The binder covers a patch of helices and an adjoining loop on a 2'-5' RNA ligase superfamily protein from Sphingobacterium. Hydrophobic side chains share this surface with a charged glutamate and lysine, and the loop offers backbone for hydrogen bonding. The binder is a nanobody, with three variable loops (CDR1 to CDR3) on a framework.

Target sequence: MKKYSMVIYPYTLVKEIMQIKQELKALVGWYHSVHAEAHFTICEFFADEDDLLQIKEEVTNLITKWRKQIIRFESFDSYEGGAFYLKPDEPSNIYLEELFKSIGYKVKAIIPNAYVCTSPHLSIGRKLDKNKLSIAKKTFTSYASSFLCDGVVLREFNPNKRQYELKECIKF

Starting nanobody: QVQLVESGGGLVQAGGSLRLSCAASGFTSGNRLNAWYRQAPGKEREWVAAIGGDGDIIKYADSVKGRFTISRDNAKNTVYLQMNSLKPEDTAVYYCYVRSSRPYWGQGTQVTVSA

This is the structural model for those sequences.
């Protein structure tokens, strides 16, 4: 049994989003996810080798003909538990919700207890305390950039490094 | 159109002082993060200081604390960096930076501190 995740990487925005994370760090100090590469989490699950191969086959068959789409952002958003994130605009959110749901259905058919994200978002920081969150919300209000969603990345968690590592890219 | 115009760089001996200015125009809102970054030859660009739109948030990199002071004059839409007790390791191109919905960078001004 190993831990896996499927994510979308906004490759063309990675440097810009990492700059935003460093700007926040300059204002509030270290915070959870400050060094994490920008991504959307689709799902997370534990699987043995056989179940993983079946998941990969089912997801690949589903998405190799999936329509590519430009994902646009308009703003940051937050949650009182300390999450600060970028939220897609409404058309982009509808597209990502459909993609996430479709992938999630295939994964859950094999791994019923898999986590599937139902609210697409791109995390900037997690577990920000009240003061740090207040500064983030005051400083970062709008965001006008976009990227092309054209694939999904499968990652395997490395417990020794406590981080996910790229295992496979599945293109649309 | 956003413009950032930097001034005040130059050559100074160690222990000396310089004051950098960054005049900003073309912004529709006044509540913005302003910062200074610097880049020495062969090094990555590094953050130096930041100031919030109303001046209530001011932060410095550890390497410049106590020597550099960031300030702003909102009537002139200008941000300043007063650099005192300059050291040769402060030698770099200094960039004015503004965070709005997009990042904006100035062209940079050279600061050279001789031993």
């Amino acid at each position: 049994m190993k831990k896996y995740s499927m994510v979308i990487y906004p490759y063309t925005l990675v440097k810009e989003i990492m700059q935003i994370k460093q700007e926040l760090k300059a204002l509030v100090g270290w915070y959870h996810s400050v060094h994490a590469e920008a991504h959307f989490t689709i799902c997370e699950f534990f699987a043995d080798e056989d179940d993983l191969l079946q998941i990969k086959e089912e997801v690949t068959n589903l998405i190799t003909k999936w329509r590519k789409q430009i994902i646009r952002f308009e703003s940051f958003d937050s949650y009182e538990g300390g999450a600060f994130y970028l939220k897609p605009d409404e058309p982009s959110n509808i597209y990502l919700e459909e993609l996430f749901k479709s992938i999630g259905y295939k994964v859950k058919a094999i791994i019923p207890n898999a986590y599937v994200c139902t609210s697409p978002h791109l995390s900037i920081g997690r577990k920000l305390d009240k003061n740090k969150l207040s500064i983030a919300k005051k400083t970062f209000t709008s965001y006008a950039s976009s990227f092309l969603c054209d694939g999904v990345v499968l990652r395997e968690f490395n417990p020794n490094k406590r981080q996910y590592e790229l295992k496979e890219c599945i293109k649309f | 159109q956003v413009q950032l115009v930097e001034s005040g760089g130059g050559l100074v001996q160690a222990g000396g002082s310089l004051r950098l200015s960054c005049a900003a125009s073309g912004f529709t809102s006044g509540n913005r993060l302003n910062a200074w970054y610097r880049q020495a030859p062969g090094k990555e660009r590094e953050w130096v200081a930041a100031i919030g739109g109303d001046g209530d948030i001011i932060k410095y990199a550890d390497s410049v604390k106590g020597r550099f002071t960031i300030s702003r004059d909102n009537a002139k839409n200008t941000v300043y960096l007063q650099m005192n007790s300059l050291k040769p390791e402060d030698t770099a191109v200094y960039y004015c930076y503004v965070r709005s919905s997009r990042p904006y960078w100035g062209q940079g001004t050279q600061v050279t501190v001789s031993a």

Residues are numbered sequentially along each chain, not by an antibody scheme. All structures and binding effects here are computed and would need confirming by experiment. Each step alters the working design, the best one so far, and is compared with it.

## Step 1

Q: How would you characterise the impact of Y97N+S101T+R102N on the bound state?

A: It is predicted to be greatly destabilised. In CDR3, Tyr97 hydrogen-bonds to target Glu23, Ser101 rests against target Ser142, and Arg102 bonds to the backbone of target Ala144. Short asparagines may not reach these partners, but the variant cannot be placed reliably, and no single change can be blamed.

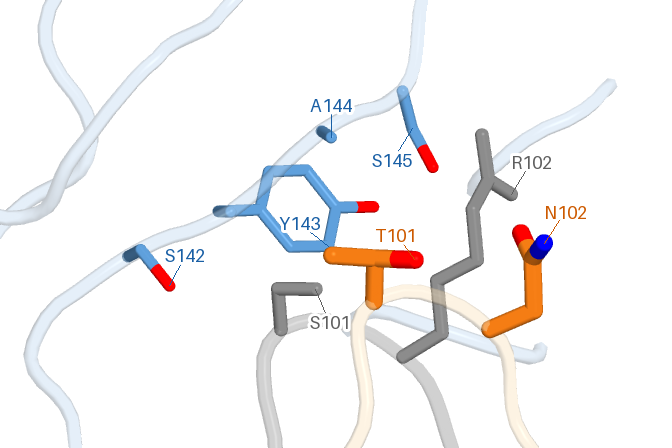
S101T+R102N laid onto the earlier pose near target Ser142 and Ala144, with old side chains gray, new ones orange and target residues blue. In every panel, a dashed line is a polar contact in that particular model; the description keeps to bonds found in a majority of the models.

## Step 2

Q: Is I57Q+K59L+S101Y something I'd regret ordering, binding-wise?

A: Probably; predicted binding gets far worse, with no dependable docking. Binder Ile57, Lys59 and Ser101 lie against target Ile135, Leu27 and Ser142, respectively. Polar glutamine may suit its hydrophobic neighbour poorly, or tyrosine may crowd the target loop.

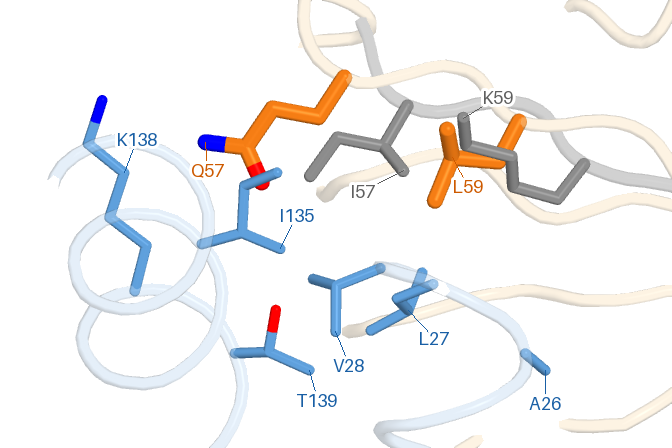
I57Q+K59L beside target Ala26, Leu27 and Ile135.

## Step 3

Q: If we introduced G52T+I57V+S101A, should we expect the binder to improve?

A: Yes, improvement is expected. Binder Gly52 has no lasting contact, whereas threonine reaches target Leu27. Val57 keeps the contact with target Ile135 and also meets Leu27, while Ala101 only grazes the target loop. Better cover of the hydrophobic leucine may explain the gain. All three changes are carried forward.

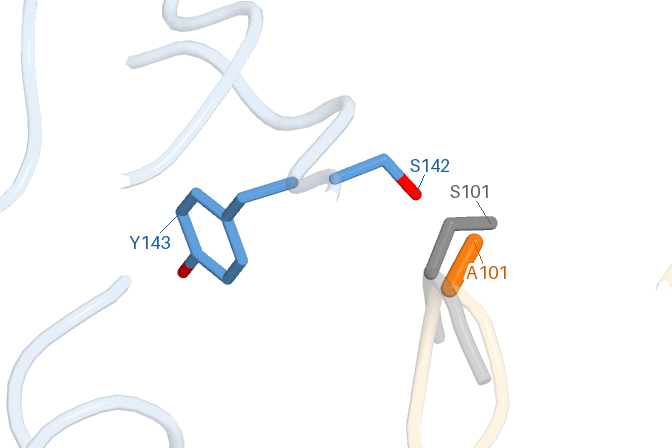
S101A beside target Ser142 and Tyr143.

## Step 4

Q: What does R99K+R102F do to the bound state?

A: The modelled complex is severely destabilised, and its geometry becomes uncertain. Binder Arg99 forms a salt bridge with target Glu23 and lies against target Ile20 and Phe140. Lysine keeps the charge but lacks arginine's flat, multiply bonding tip, and a phenylalanine side chain cannot replace Arg102's hydrogen bond. Either loss could matter.

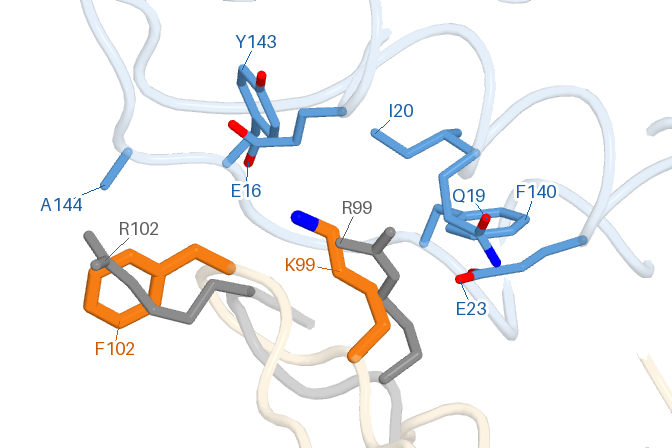
R99K+R102F with target Ile20, Glu23, Phe140 and Ala144.

## Step 5

Q: Would I regret ordering A50Y+T52I?

A: Probably; computed binding gets worse. Binder Tyr50 meets target Glu23, Ala26 and Leu27, where alanine hardly touches. Ile52 adds target Thr139, and Ala101 gains a backbone hydrogen bond. However, binder Leu33 leaves target Leu27, Lys59 leaves target Ala26, and Asp54 loses its salt bridge to target Lys138. The added bulk seems to displace useful contacts.

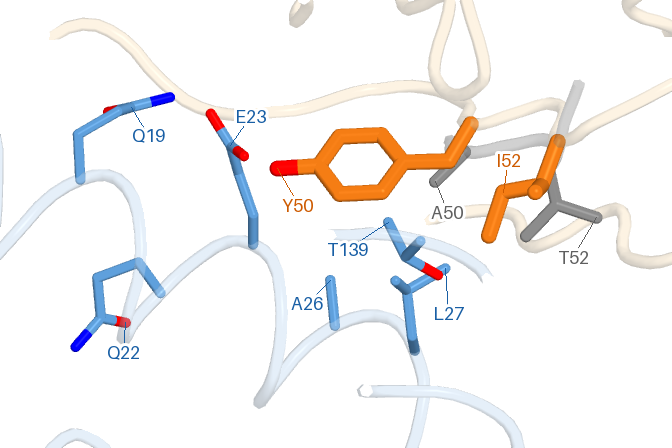
A50Y+T52I with target Glu23, Ala26, Leu27 and Thr139.

## Step 6

Q: Should we expect P103G to improve the binder?

A: Yes, a gain is predicted. Pro103 in CDR3 only brushes target Glu16, and glycine makes no steady contact, but nearby binder Trp105 now settles against target Gln19. Removing proline's rigid ring may let this stretch adjust. The change joins the working design.

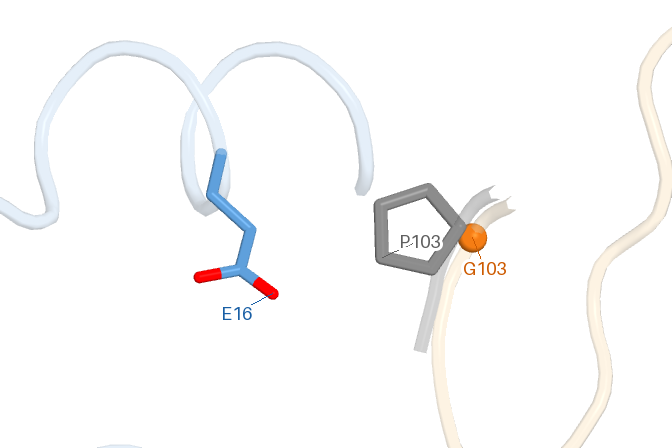
P103G near target Glu16.

## Step 7

Q: How does S29L+N31D affect the bound state?

A: It is stabilised in the prediction. Neither CDR1 position holds a contact with the target before or after, so the contacts do not explain the gain. Both changes are kept.

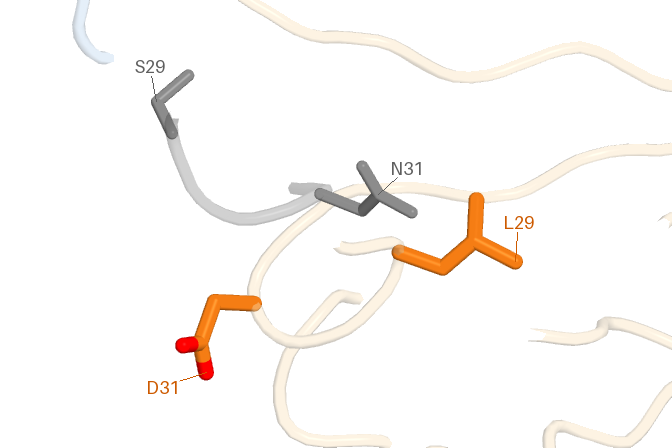
S29L+N31D with the old binder laid onto the new pose and no target residue near enough to draw.

## Step 8

Q: Is Y97E+R99K an order I'd regret?

A: Probably; predicted binding falls sharply, and no trustworthy pose emerges. Binder Tyr97 and Arg99 both bond to target Glu23. Glutamate would replace an aromatic hydrogen-bond donor with a like charge beside that acid, and lysine may be an imperfect substitute for arginine.

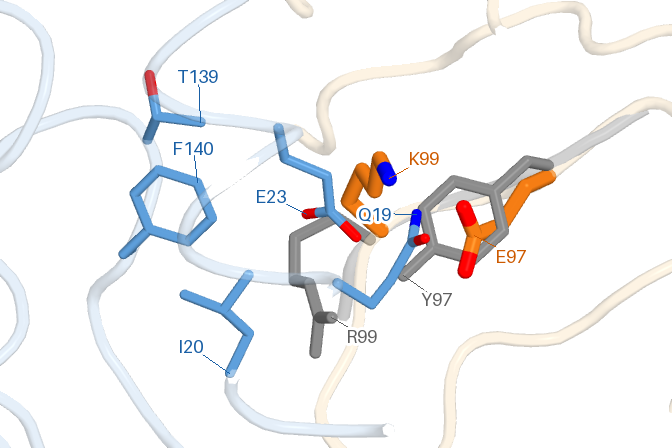
Y97E+R99K laid onto the earlier pose near target Gln19, Glu23 and Phe140.

## Step 9

Q: If we introduced D54E, should the binder improve?

A: No, expect no meaningful change. The longer acid in CDR2 keeps the salt bridge to target Lys138, suggesting that either length serves. Binder Arg102 loses its bond to target Ala144 without evident cost. Asp54 stays.

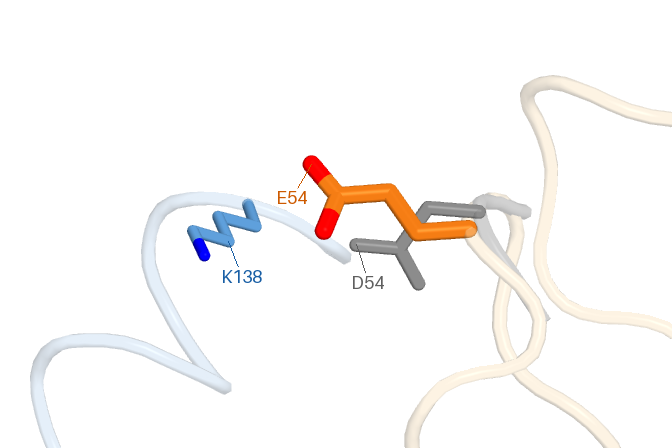
D54E beside target Lys138.

## Step 10

Q: How would you describe the effect of A101S on the bound state?

A: It is essentially unaltered in the model. In the working design, Ala101 lies against target Ser142 and Tyr143 and makes a backbone-to-backbone hydrogen bond with target Ala144. Serine does the same, as fits a bond that uses no side chain. Ala101 stays.

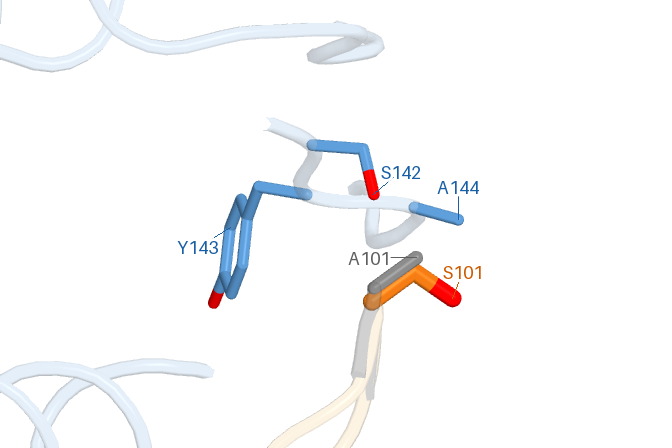
A101S with target Ser142, Tyr143 and Ala144.

## Step 11

Q: Would ordering V57I be a cause for regret?

A: Not really; predicted binding is about the same. Both branched hydrophobic side chains touch target Ile135, and Val57 stays. With step 10, this hints that binder Thr52 drives the gain in step 3, although it is never tested alone.

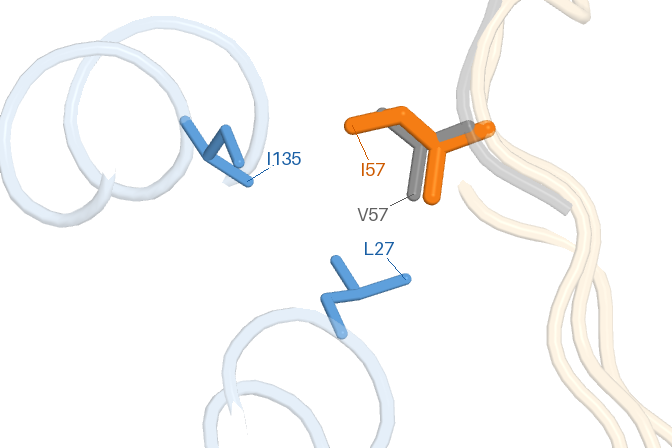
V57I near target Leu27 and Ile135.

## Step 12

Q: Should we expect a better binder from L33V+D54R+R102N?

A: No, expect a steep decline, with no reliable placement on the target. Binder Leu33 sits against target Glu23, Leu27 and Thr139, and valine has less reach. Arg54 would probably repel target Lys138, which aspartate attracts, and Asn102 may fall short of the target backbone. These effects are not separated here.

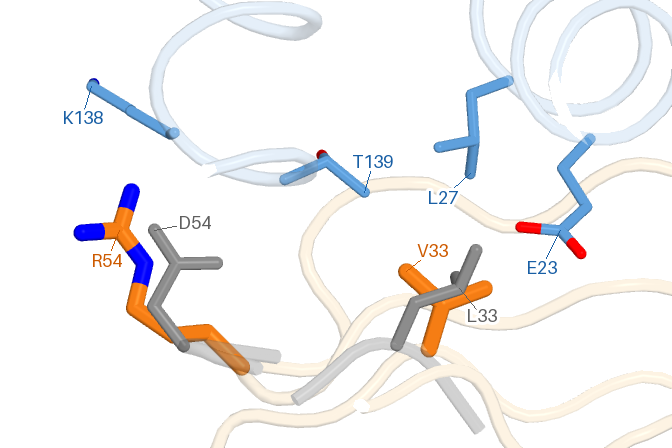
L33V+D54R with target Glu23, Leu27, Lys138 and Thr139.

## Step 13

Q: What is the impact of D54H+D56Y+R99N on the bound state?

A: It is computed to be strongly destabilised, leaving no credible pose. The binder gives up both acids that pair with target Lys138 and the arginine that pairs with target Glu23. Losing these salt bridges together is a plausible cause.

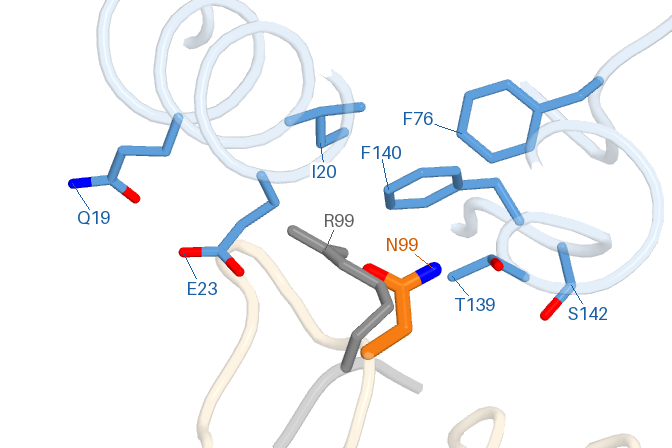
R99N among target Ile20, Glu23 and Phe140.

## Step 14

Q: Is L33V alone something I'd regret ordering?

A: Probably; modelled binding gets worse. Valine in CDR1 still touches target Leu27 and Thr139 but no longer Glu23, and binder Arg102 loses its hydrogen bond. Since that bond also disappears harmlessly in step 9, the shorter reach is the likelier cause.

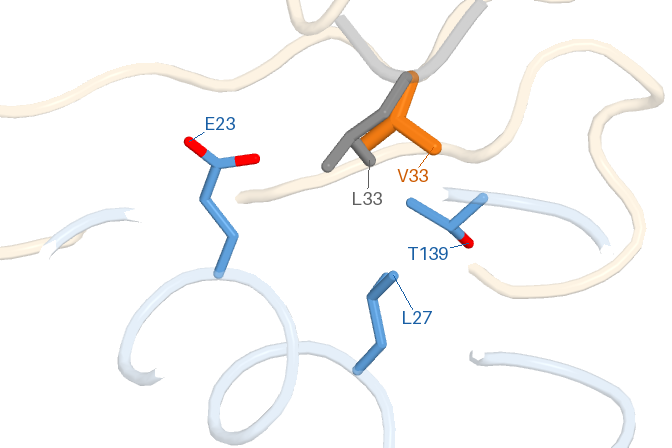
L33V beside target Glu23, Leu27 and Thr139.

## Step 15

Q: If we introduced K59Q+S100R, should we expect improvement?

A: No, expect a decline. Binder Gln59 keeps lysine's contacts with target Ala26 and Leu27 and adds a hydrogen bond to the latter's backbone. Arg100 finds no steady partner, where serine skims target Ser142, and binder Ala101 and Arg102 both lose their bonds to target Ala144. Disturbing CDR3 may outweigh the new bond.

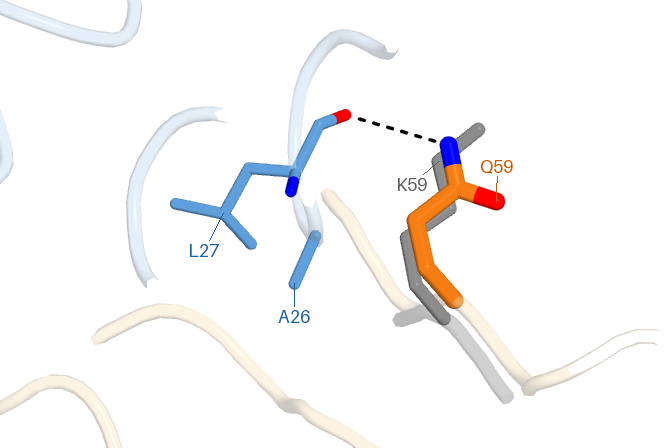
K59Q beside target Ala26 and Leu27.

## Step 16

Q: How does the bound state respond to R102K?

A: Its predicted stability is much the same. Lysine keeps the positive charge but only grazes target Ala144, again suggesting that arginine's hydrogen bond there is dispensable. The working design retains Arg102.

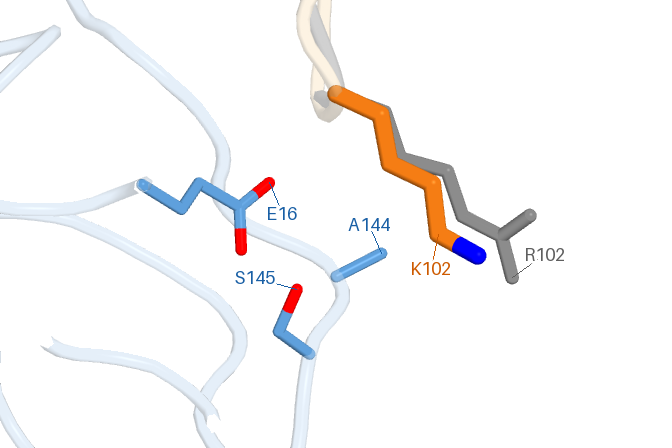
R102K near target Glu16, Ala144 and Ser145.

## Step 17

Q: Binding-wise, would I regret ordering Y97L+R99L+S100T?

A: Probably; binding is predicted to be far worse, with no convincing complex. Leucines cannot make the polar bonds that binder Tyr97 and Arg99 offer target Glu23, so its charge may be left unpartnered. Any part played by Thr100 is unresolved.

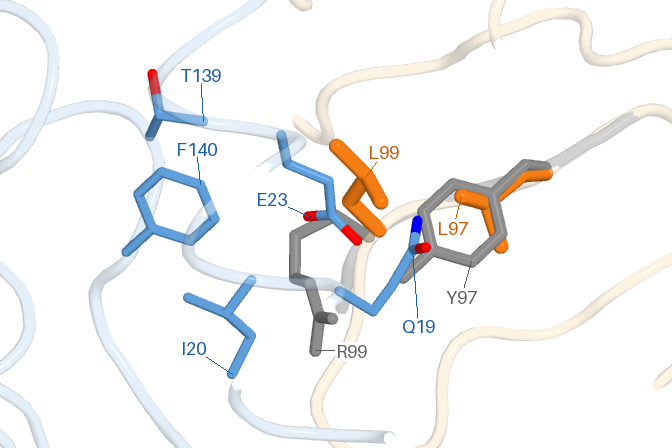
Y97L+R99L laid onto the earlier pose near target Gln19, Ile20 and Glu23.

## Step 18

Q: Should D56H+R99Y+S100H be expected to improve the binder?

A: No, expect a large decline. Binder Asp56 and Arg99 surrender their salt bridges to target Lys138 and Glu23, and larger rings must fit into CDR3. Lost charge pairing or crowding could be responsible, but the pose is too uncertain to tell.

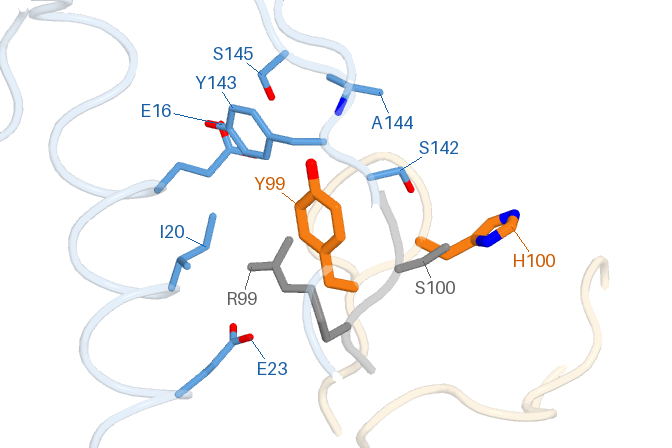
R99Y+S100H laid onto the earlier pose near target Ile20, Glu23 and Ser142.

## The final design

The best design is the one from step 7. It carries S29L+N31D+G52T+I57V+S101A+P103G and is predicted to be far better than the start, with a confidently modelled interface.

Final sequence: QVQLVESGGGLVQAGGSLRLSCAASGFTLGDRLNAWYRQAPGKEREWVAAITGDGDVIKYADSVKGRFTISRDNAKNTVYLQMNSLKPEDTAVYYCYVRSARGYWGQGTQVTVSA

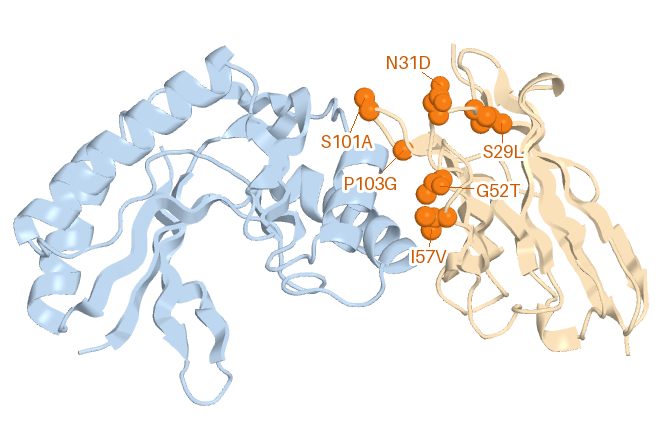
The whole final complex, with the target pale blue, the binder pale orange and side chains that differ from the start as orange spheres.

## What this target wants

The predictions favor polar partners for target Glu23: tyrosine at binder position 97 and arginine at 99. They also favor acids at 54 and 56 facing target Lys138, with aspartate or glutamate serving at 54. Every variant that replaces Tyr97 or Arg99, or removes either acid, fares far worse, though always alongside other changes.

Around target Ala26, Leu27 and Ile135, they favor moderately sized side chains on the binder: leucine at 33, threonine at 52, and valine or isoleucine at 57, supported by Trp47 and Lys59. Framework Tyr37 hydrogen-bonds to target Gln19. Alanine or serine at binder position 101 allows backbone pairing with target Ala144, position 102 accepts arginine or lysine, and glycine is preferred to proline at 103.

The predictions argue against shortening binder Leu33, adding bulk at 50 and 52 together, or giving up the charge pairs. New contacts appear to offer little when they displace existing ones.